The starting design is a nanobody against a KTSC domain-containing protein from Sphingomonadaceae. All structures and binding changes described here are computed predictions, not laboratory measurements.

Target sequence: MFDITSQAAIDTTAVHLKGRDGEFLYTTDGKPVQIVIYGPSSKQFSVIEARQTNRVLKRMNDNDGKHTAVAPEQRAAEQAEDLAELTVSFENLAYPPAGTLKGKELFQALYADSTLGFIPPQIIKAMKDWGNFKPGSTGN

Starting nanobody: DVQLQESGGGLVQAGGSLRLSCAASGSDLRFYASGWWRQAPGKEREFVARIKGGTDTTLADSVKGRFTISIDSAENTLALQMNRLKPEDTAVYYCFARDFYQYWGQGTQVTVSS

Backbone model:
Amino acid sequence: MFDITSQAAIDTTAVHLKGRDGEFLYTTDGKPVQIVIYGPSSKQFSVIEARQTNRVLKRMNDNDGKHTAVAPEQRAAEQAEDLAELTVSFENLAYPPAGTLKGKELFQALYADSTLGFIPPQIIKAMKDWGNFKPGSTGN
Amino acid sequence: DVQLQESGGGLVQAGGSLRLSCAASGSDLRFYASGWWRQAPGKEREFVARIKGGTDTTLADSVKGRFTISIDSAENTLALQMNRLKPEDTAVYYCFARDFYQYWGQGTQVTVSS
């Protein structure tokens, strides 16, 4: 018996993390240290799209239609929450400060850790590789 | 830093057409989704159109069949072609784009007179 669902498309992307020095991270036995994220066709990506848009529109409505500045702490917390929603797994990556937390709680704890601020930008940068609209040269 | 710049707004008679454009300034940025929202006087900002992945378009019911959203690959700009304009389409039109973050332009006025 062949399970045809084994051929289903996988909408995930593995991000091979770099350390603070900009070098790719490996375990001592040579395995890449990775975070796996959902791709742009995923339900999880649609959830964070909707959530982010709703935050922006609500702030504008509360500020007479004008853009509202967000406190740095609130921005960081929202970022960590959204990145955790997008995360499938940590591969070859341990985060002992989270103790026994698993799943989204583990992911959110790592993303919210200010001492690891070099990690969220790498995940966000990987998402930019999905884009097909580039700014045009506006000239000088 | 990402700055979005709308252009192409103006005054047009009912039944006419306008083409709005949006460009982004900054280093080589890629957005996976971009679109247009509008705000008429005294109303909340409302969705007009969005394009994801360059090909997956969604339009508000009120503009379906009249407006077309596209990415102009020659100019690397987001475009909104607006045909058969009605006075109800009068609004400030805002360009919107996103990667993980969202970016908004300052808006361009479209006025449709009878």

Residues are numbered sequentially along each chain, not by an antibody scheme. The binder's CDR3 lies against the target's helices, placing Phe100 in a largely hydrophobic pocket that includes target Leu83, Ile124 and Met127. In CDR1, Phe31 forms backbone hydrogen bonds with a target loop at Asn132 and Phe133. The framework rests on the helical surface from target Thr53 to Met60.

## Candidate 1

R30S+G53Y+R98N+Q102S changes all three CDRs. Binder Arg30 and Gly53 touch the target loop, Arg98 forms a salt bridge with target Glu49, and Gln102 hydrogen-bonds to target Thr53. The combination is predicted to destabilize the complex severely. No reliable pose emerges, so the lost charge pairing is only one possible cause.

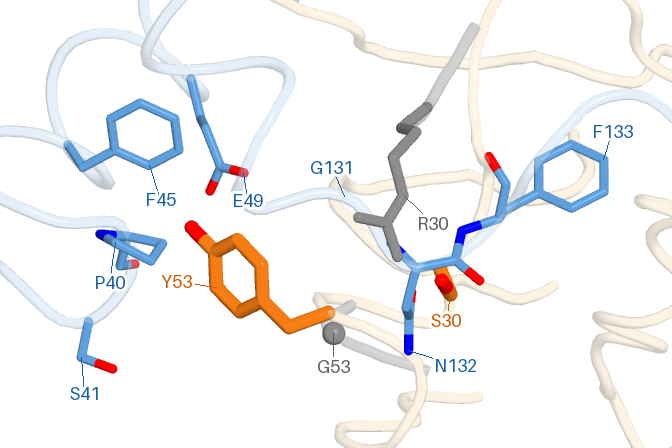
R30S+G53Y laid onto the earlier pose near target Phe45, Asn132 and Phe133, with old side chains gray, new ones orange and target residues blue. The close-ups each come from a single predicted structure, whose polar contacts are dashed; the text goes by what most predictions agree on, which may be fewer bonds.

## Candidate 2

R30L+Y32T+G53L+F100P alters the same two loop contacts, along with the pocket residue and binder Tyr32, which leans on target Phe45. The modelled interaction gets much weaker, and the binder's placement becomes uncertain. Proline may fill the pocket poorly or distort CDR3, though its effect is not isolated.

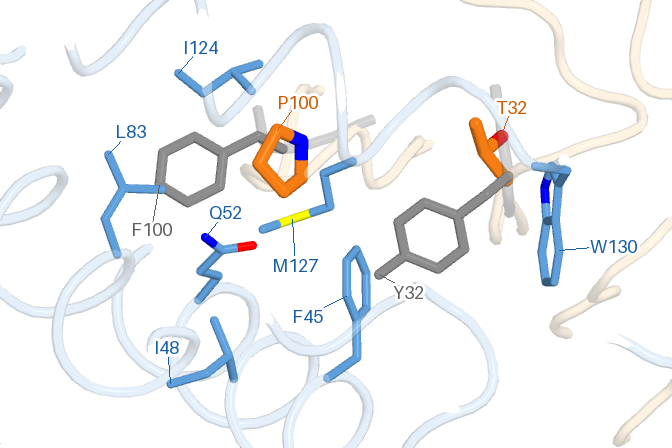
F100P+Y32T near target Phe45, Leu83 and Ile124.

## Candidate 3

In Y32M+K52D+G53N+Q102Y, the replaced residues meet target Phe45, Glu49 (only faintly), Asn132 and Thr53, respectively. These mutations are expected to hurt badly. There is no dependable structure to interpret, but aspartate near target Glu49 could be repelled.

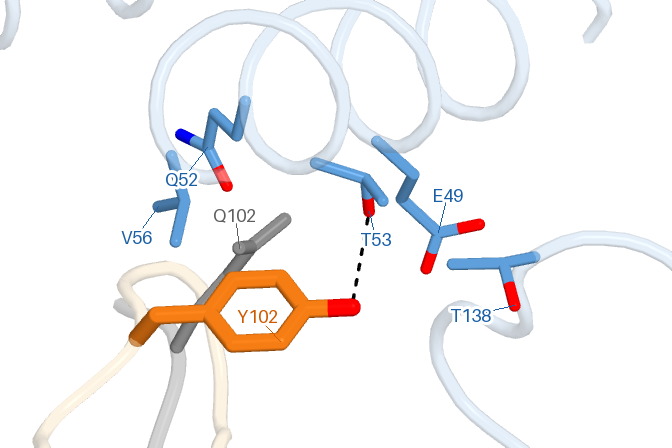
Q102Y beside target Gln52, Thr53 and Val56.

## Candidate 4

R30K+S34M+G53R+F100W enlarges the pocket residue and changes three binder residues facing the target loop, including Ser34, which grazes target Phe133. The modelled interface improves, and all four mutations carry forward.

Binder Trp100 keeps much of the pocket packing and reaches target Leu86. Lys30 forms a salt bridge with target Asp129, Met34 packs against target Phe133, and Arg53 hydrogen-bonds to the backbone of target Trp130. Greater hydrophobic burial and the new polar contacts may both contribute.

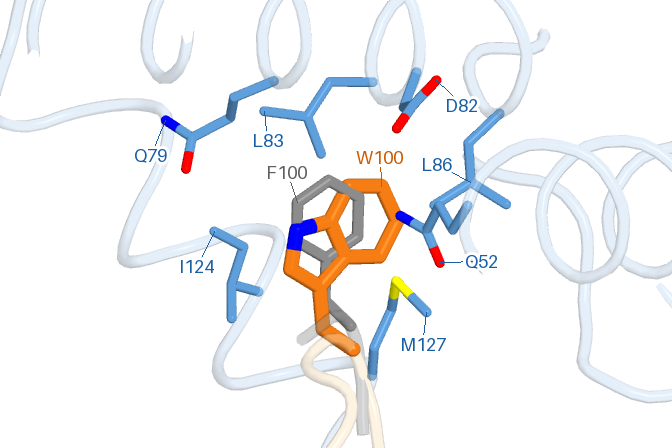
F100W among target Leu83, Leu86, Ile124 and Met127.

## Candidate 5

Y32F+K52H+D99E+Q102Y replaces residues that touch target Phe45 and Val56, plus the salt-bridge partners of target Glu49 and Lys128. Against the best design so far, it is predicted to diminish binding sharply. Although two swaps are conservative, no trustworthy pose remains to reveal the cause.

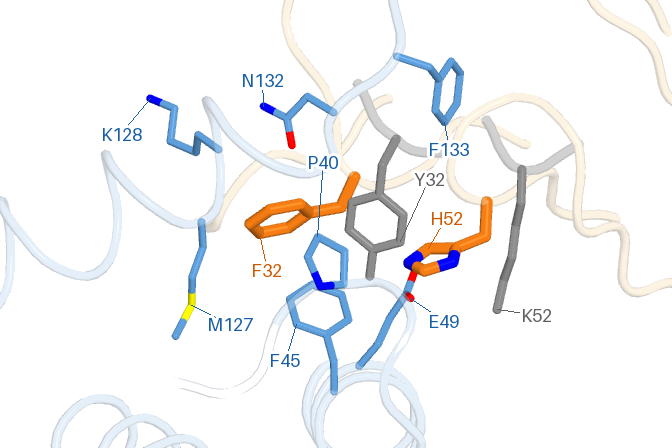
Y32F+K52H near target Pro40, Phe45 and Glu49.

## Candidate 6

L29N+F31W+Y32L+R98N changes CDR1 where it meets the target's loop and Phe45, and removes an arginine lying against target Glu49. The modelled interaction gets weaker. Binder Leu32 still touches target Phe45, but Asn29 and Trp31 make no lasting contact, and Asn98 keeps only the hydrogen bond to target Gln52. Losing the backbone pairing with the loop probably contributes.

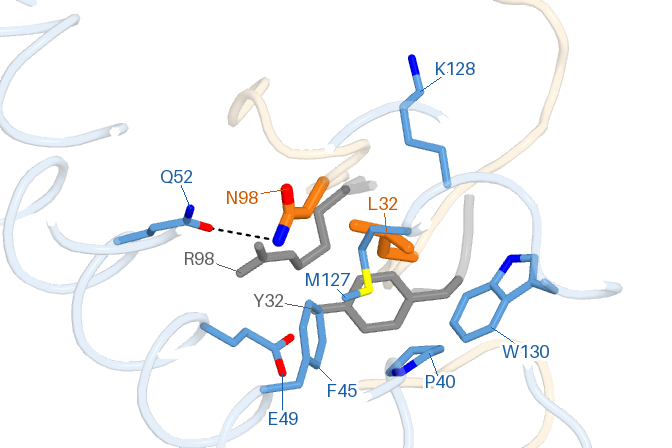
Y32L+R98N near target Phe45, Glu49 and Gln52.

## Candidate 7

L29Y+F31Y+M34A+G54L replaces four residues along the target loop, of which binder Phe31 and Met34 pack against target Phe133. The modelled interface deteriorates. None of the new residues holds a steady contact, and binder Lys30 loses its salt bridge, suggesting a looser fit along this edge.

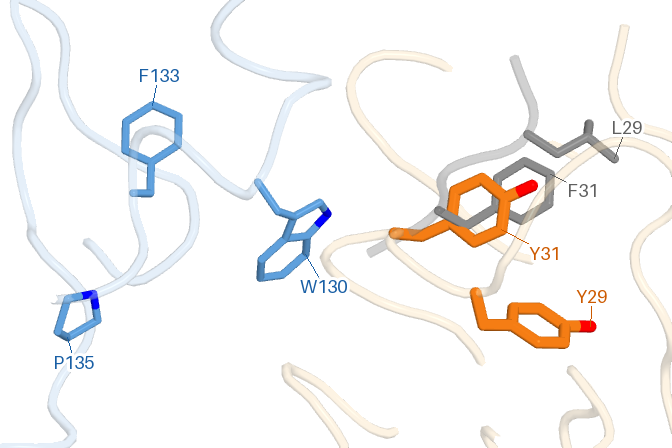
F31Y+L29Y near target Trp130, Phe133 and Pro135.

## Candidate 8

L29I alone changes a leucine that only brushes target Phe133, Lys134 and Pro135. It is predicted to destabilize the complex greatly. The pose shifts: binder Ile29 has no stable contact, Lys30 loses target Asp129 and Gly131, and Tyr32 leaves target Phe45. The leucine's faint contacts do not explain so large an effect.

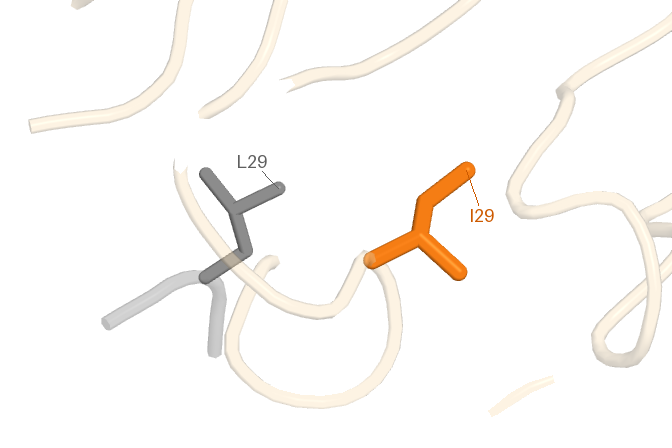
L29I, with the old binder laid onto the new pose and no target residue close enough to draw.

## Candidate 9

D28N+L29I+K52R+R98W changes two peripheral CDR1 residues and two partners of target Glu49, binder Lys52 and Arg98. The set is predicted to boost binding and becomes the best design so far.

Binder Trp98 packs against target Ile48, Glu49, Gln52 and Met127, retaining a hydrogen bond to Gln52. Arg52 keeps the salt bridge to target Glu49 and rests on target Ser46, while Asn28 and Ile29 only skim the loop. The broad indole plausibly suits this partly hydrophobic surface, but no mutation can be credited alone. L29I is carried along, so its effect appears to depend on context.

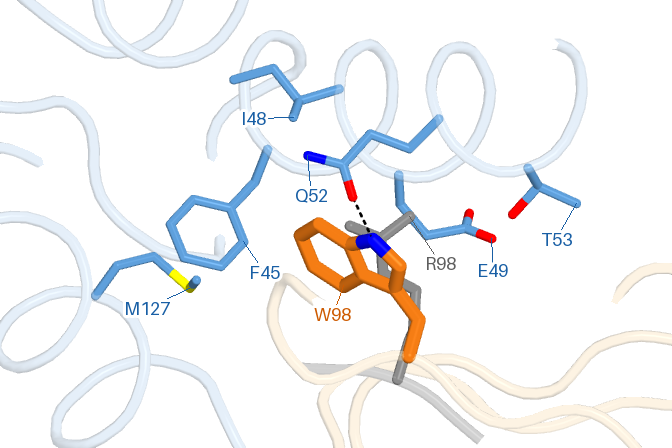
R98W against target Ile48, Glu49, Gln52 and Met127.

## Candidate 10

R50H replaces another binder arginine paired with target Glu49. This mutation is expected to hurt. Histidine hardly reaches the glutamate, the pose moves, and binder Lys30 loses contacts with the target loop. Being shorter and mostly neutral, histidine probably cannot sustain the salt bridge.

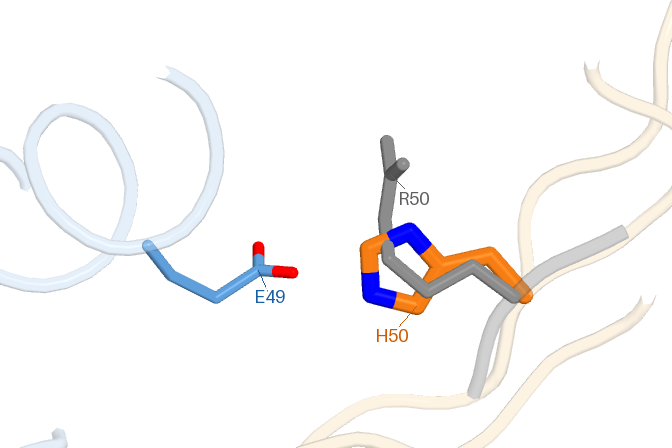
R50H beside target Glu49.

## Candidate 11

N28D+A33S+W98G+W100F removes both CDR3 tryptophans from around target Ile48 and Met127. It also changes binder Asn28, near target Lys134, and Ala33, against target Glu49. The modelled interaction becomes far weaker, with no convincing pose. Lost aromatic packing is a plausible cause.

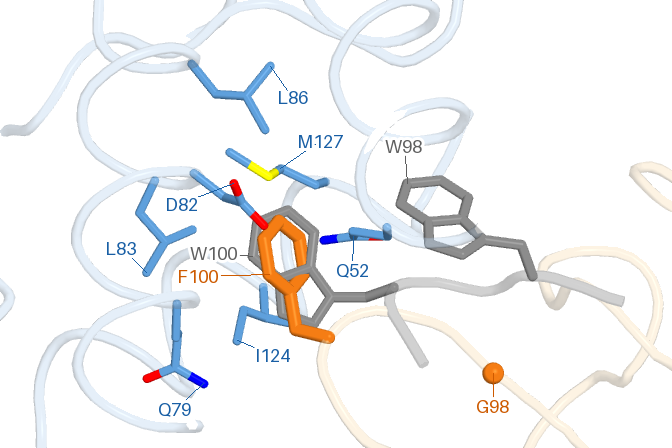
W100F+W98G near target Gln52, Leu83 and Met127.

## Candidate 12

Y32L+R52Y+G54F+W100Q alters the packing against target Pro40 and Phe45, a salt bridge to target Glu49, a glycine near the loop, and the pocket residue. The modelled interface deteriorates drastically. The binder cannot be placed reliably, but a polar glutamine would likely suit the hydrophobic pocket poorly.

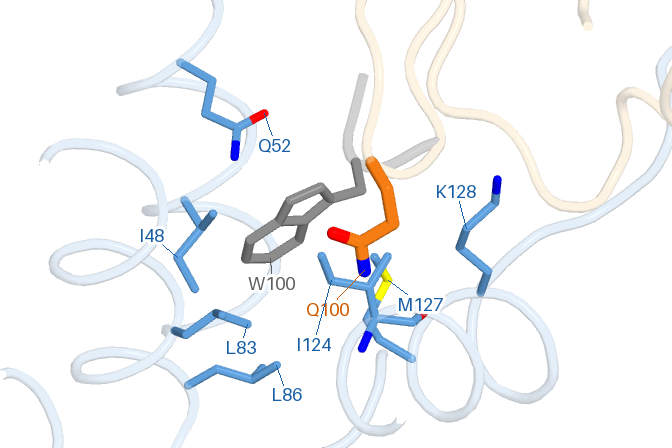
W100Q laid onto the earlier pose, near target Leu83, Leu86 and Ile124.

## Candidate 13

N28G+F31P+D99E+W100F changes two residues beside the target loop, the aspartate paired with target Lys128, and the pocket tryptophan. It is predicted to diminish binding greatly. Binder Phe100 still occupies the pocket, but Glu99 touches target Lys128 without a salt bridge, and Gly28 and Pro31 make no steady contact. Proline lacks an amide hydrogen, which may help explain the lost backbone pairing with target Phe133.

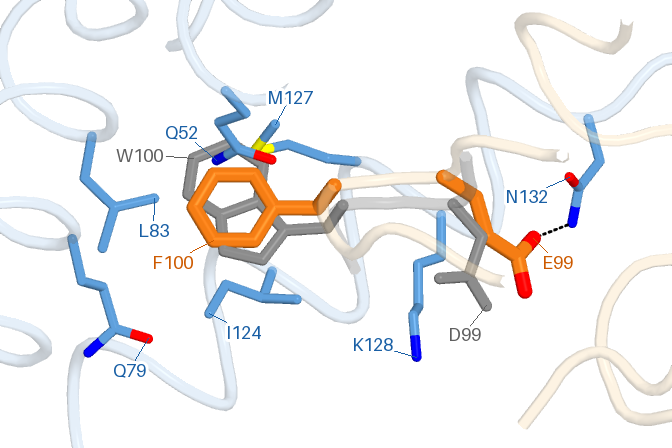
W100F+D99E near target Leu83, Met127 and Lys128.

## Candidate 14

Y32V shrinks a residue that touches target Pro40 and Phe45 and makes a backbone hydrogen bond to target Asn132. The modelled interaction weakens. Valine keeps only the Phe45 contact, suggesting that tyrosine's reach matters here.

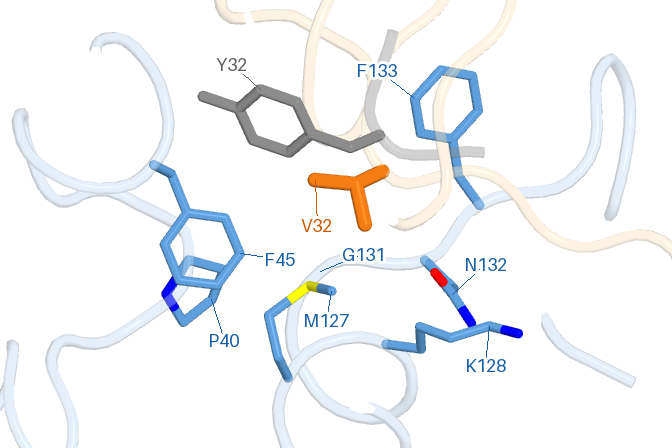
Y32V near target Pro40, Phe45 and Asn132.

## Candidate 15

Q102L replaces a glutamine that hydrogen-bonds to target Gln52 and touches target Val56. The mutation is predicted to stabilize the complex and is kept. Leucine packs against target Thr53 and Val56, while binder Trp37 gains contact with target Met60 and binder Phe96 with target Thr53. Better nonpolar packing along the helix apparently outweighs the lost hydrogen bond.

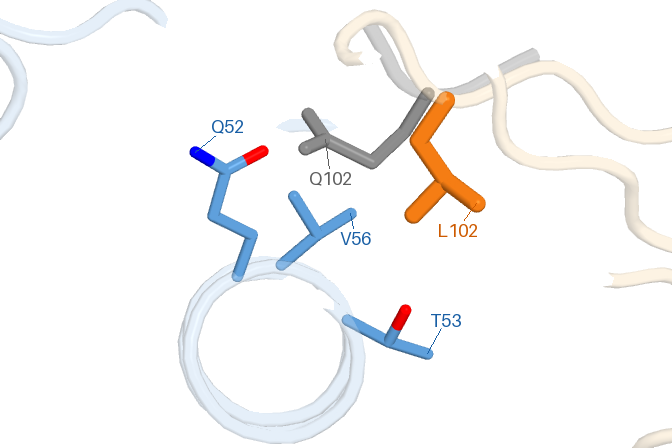
Q102L beside target Gln52, Thr53 and Val56.

## The resulting design

Candidate 15 is the best overall, with a modelled interaction far stronger than the starting design's. It carries D28N+L29I+R30K+S34M+K52R+G53R+R98W+F100W+Q102L.

Final nanobody: DVQLQESGGGLVQAGGSLRLSCAASGSNIKFYAMGWWRQAPGKEREFVARIRRGTDTTLADSVKGRFTISIDSAENTLALQMNRLKPEDTAVYYCFAWDWYLYWGQGTQVTVSS

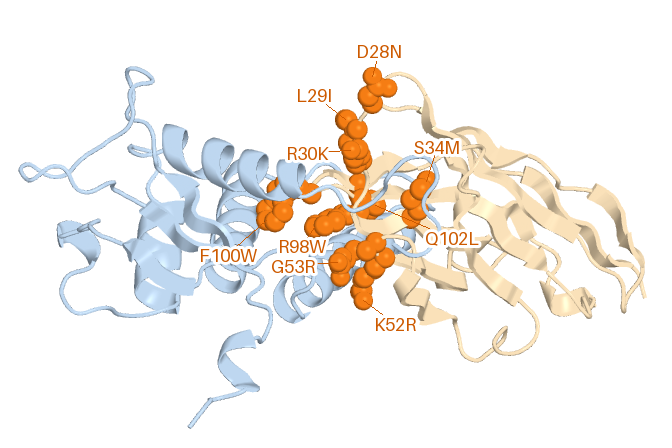
The final complex, with the target pale blue, the binder pale orange and side chains that differ from the start as orange spheres.

## What the predictions favor

Against the target's helices, the predictions favor large hydrophobic side chains in CDR3: Trp100 in the pocket, Trp98 beside target Ile48, and Leu102 on target Thr53 and Val56. Only the leucine's benefit is shown in isolation. Binder Trp37 and Trp104 extend this packing toward target Met60.

Around that core, the favored binder has arginines at 50 and 52 facing target Glu49, and Asp99 facing target Lys128. In CDR1, it keeps Tyr32 across target Pro40 and Phe45, and Phe31 paired through its backbone with target Phe133.

The predictions argue against shrinking binder Tyr32 or giving up Arg50's salt bridge. Less directly, they disfavor replacing Phe31 or putting proline or a polar residue at binder position 100. Even conservative CDR1 mutations deserve caution, since they can shift the whole modelled pose.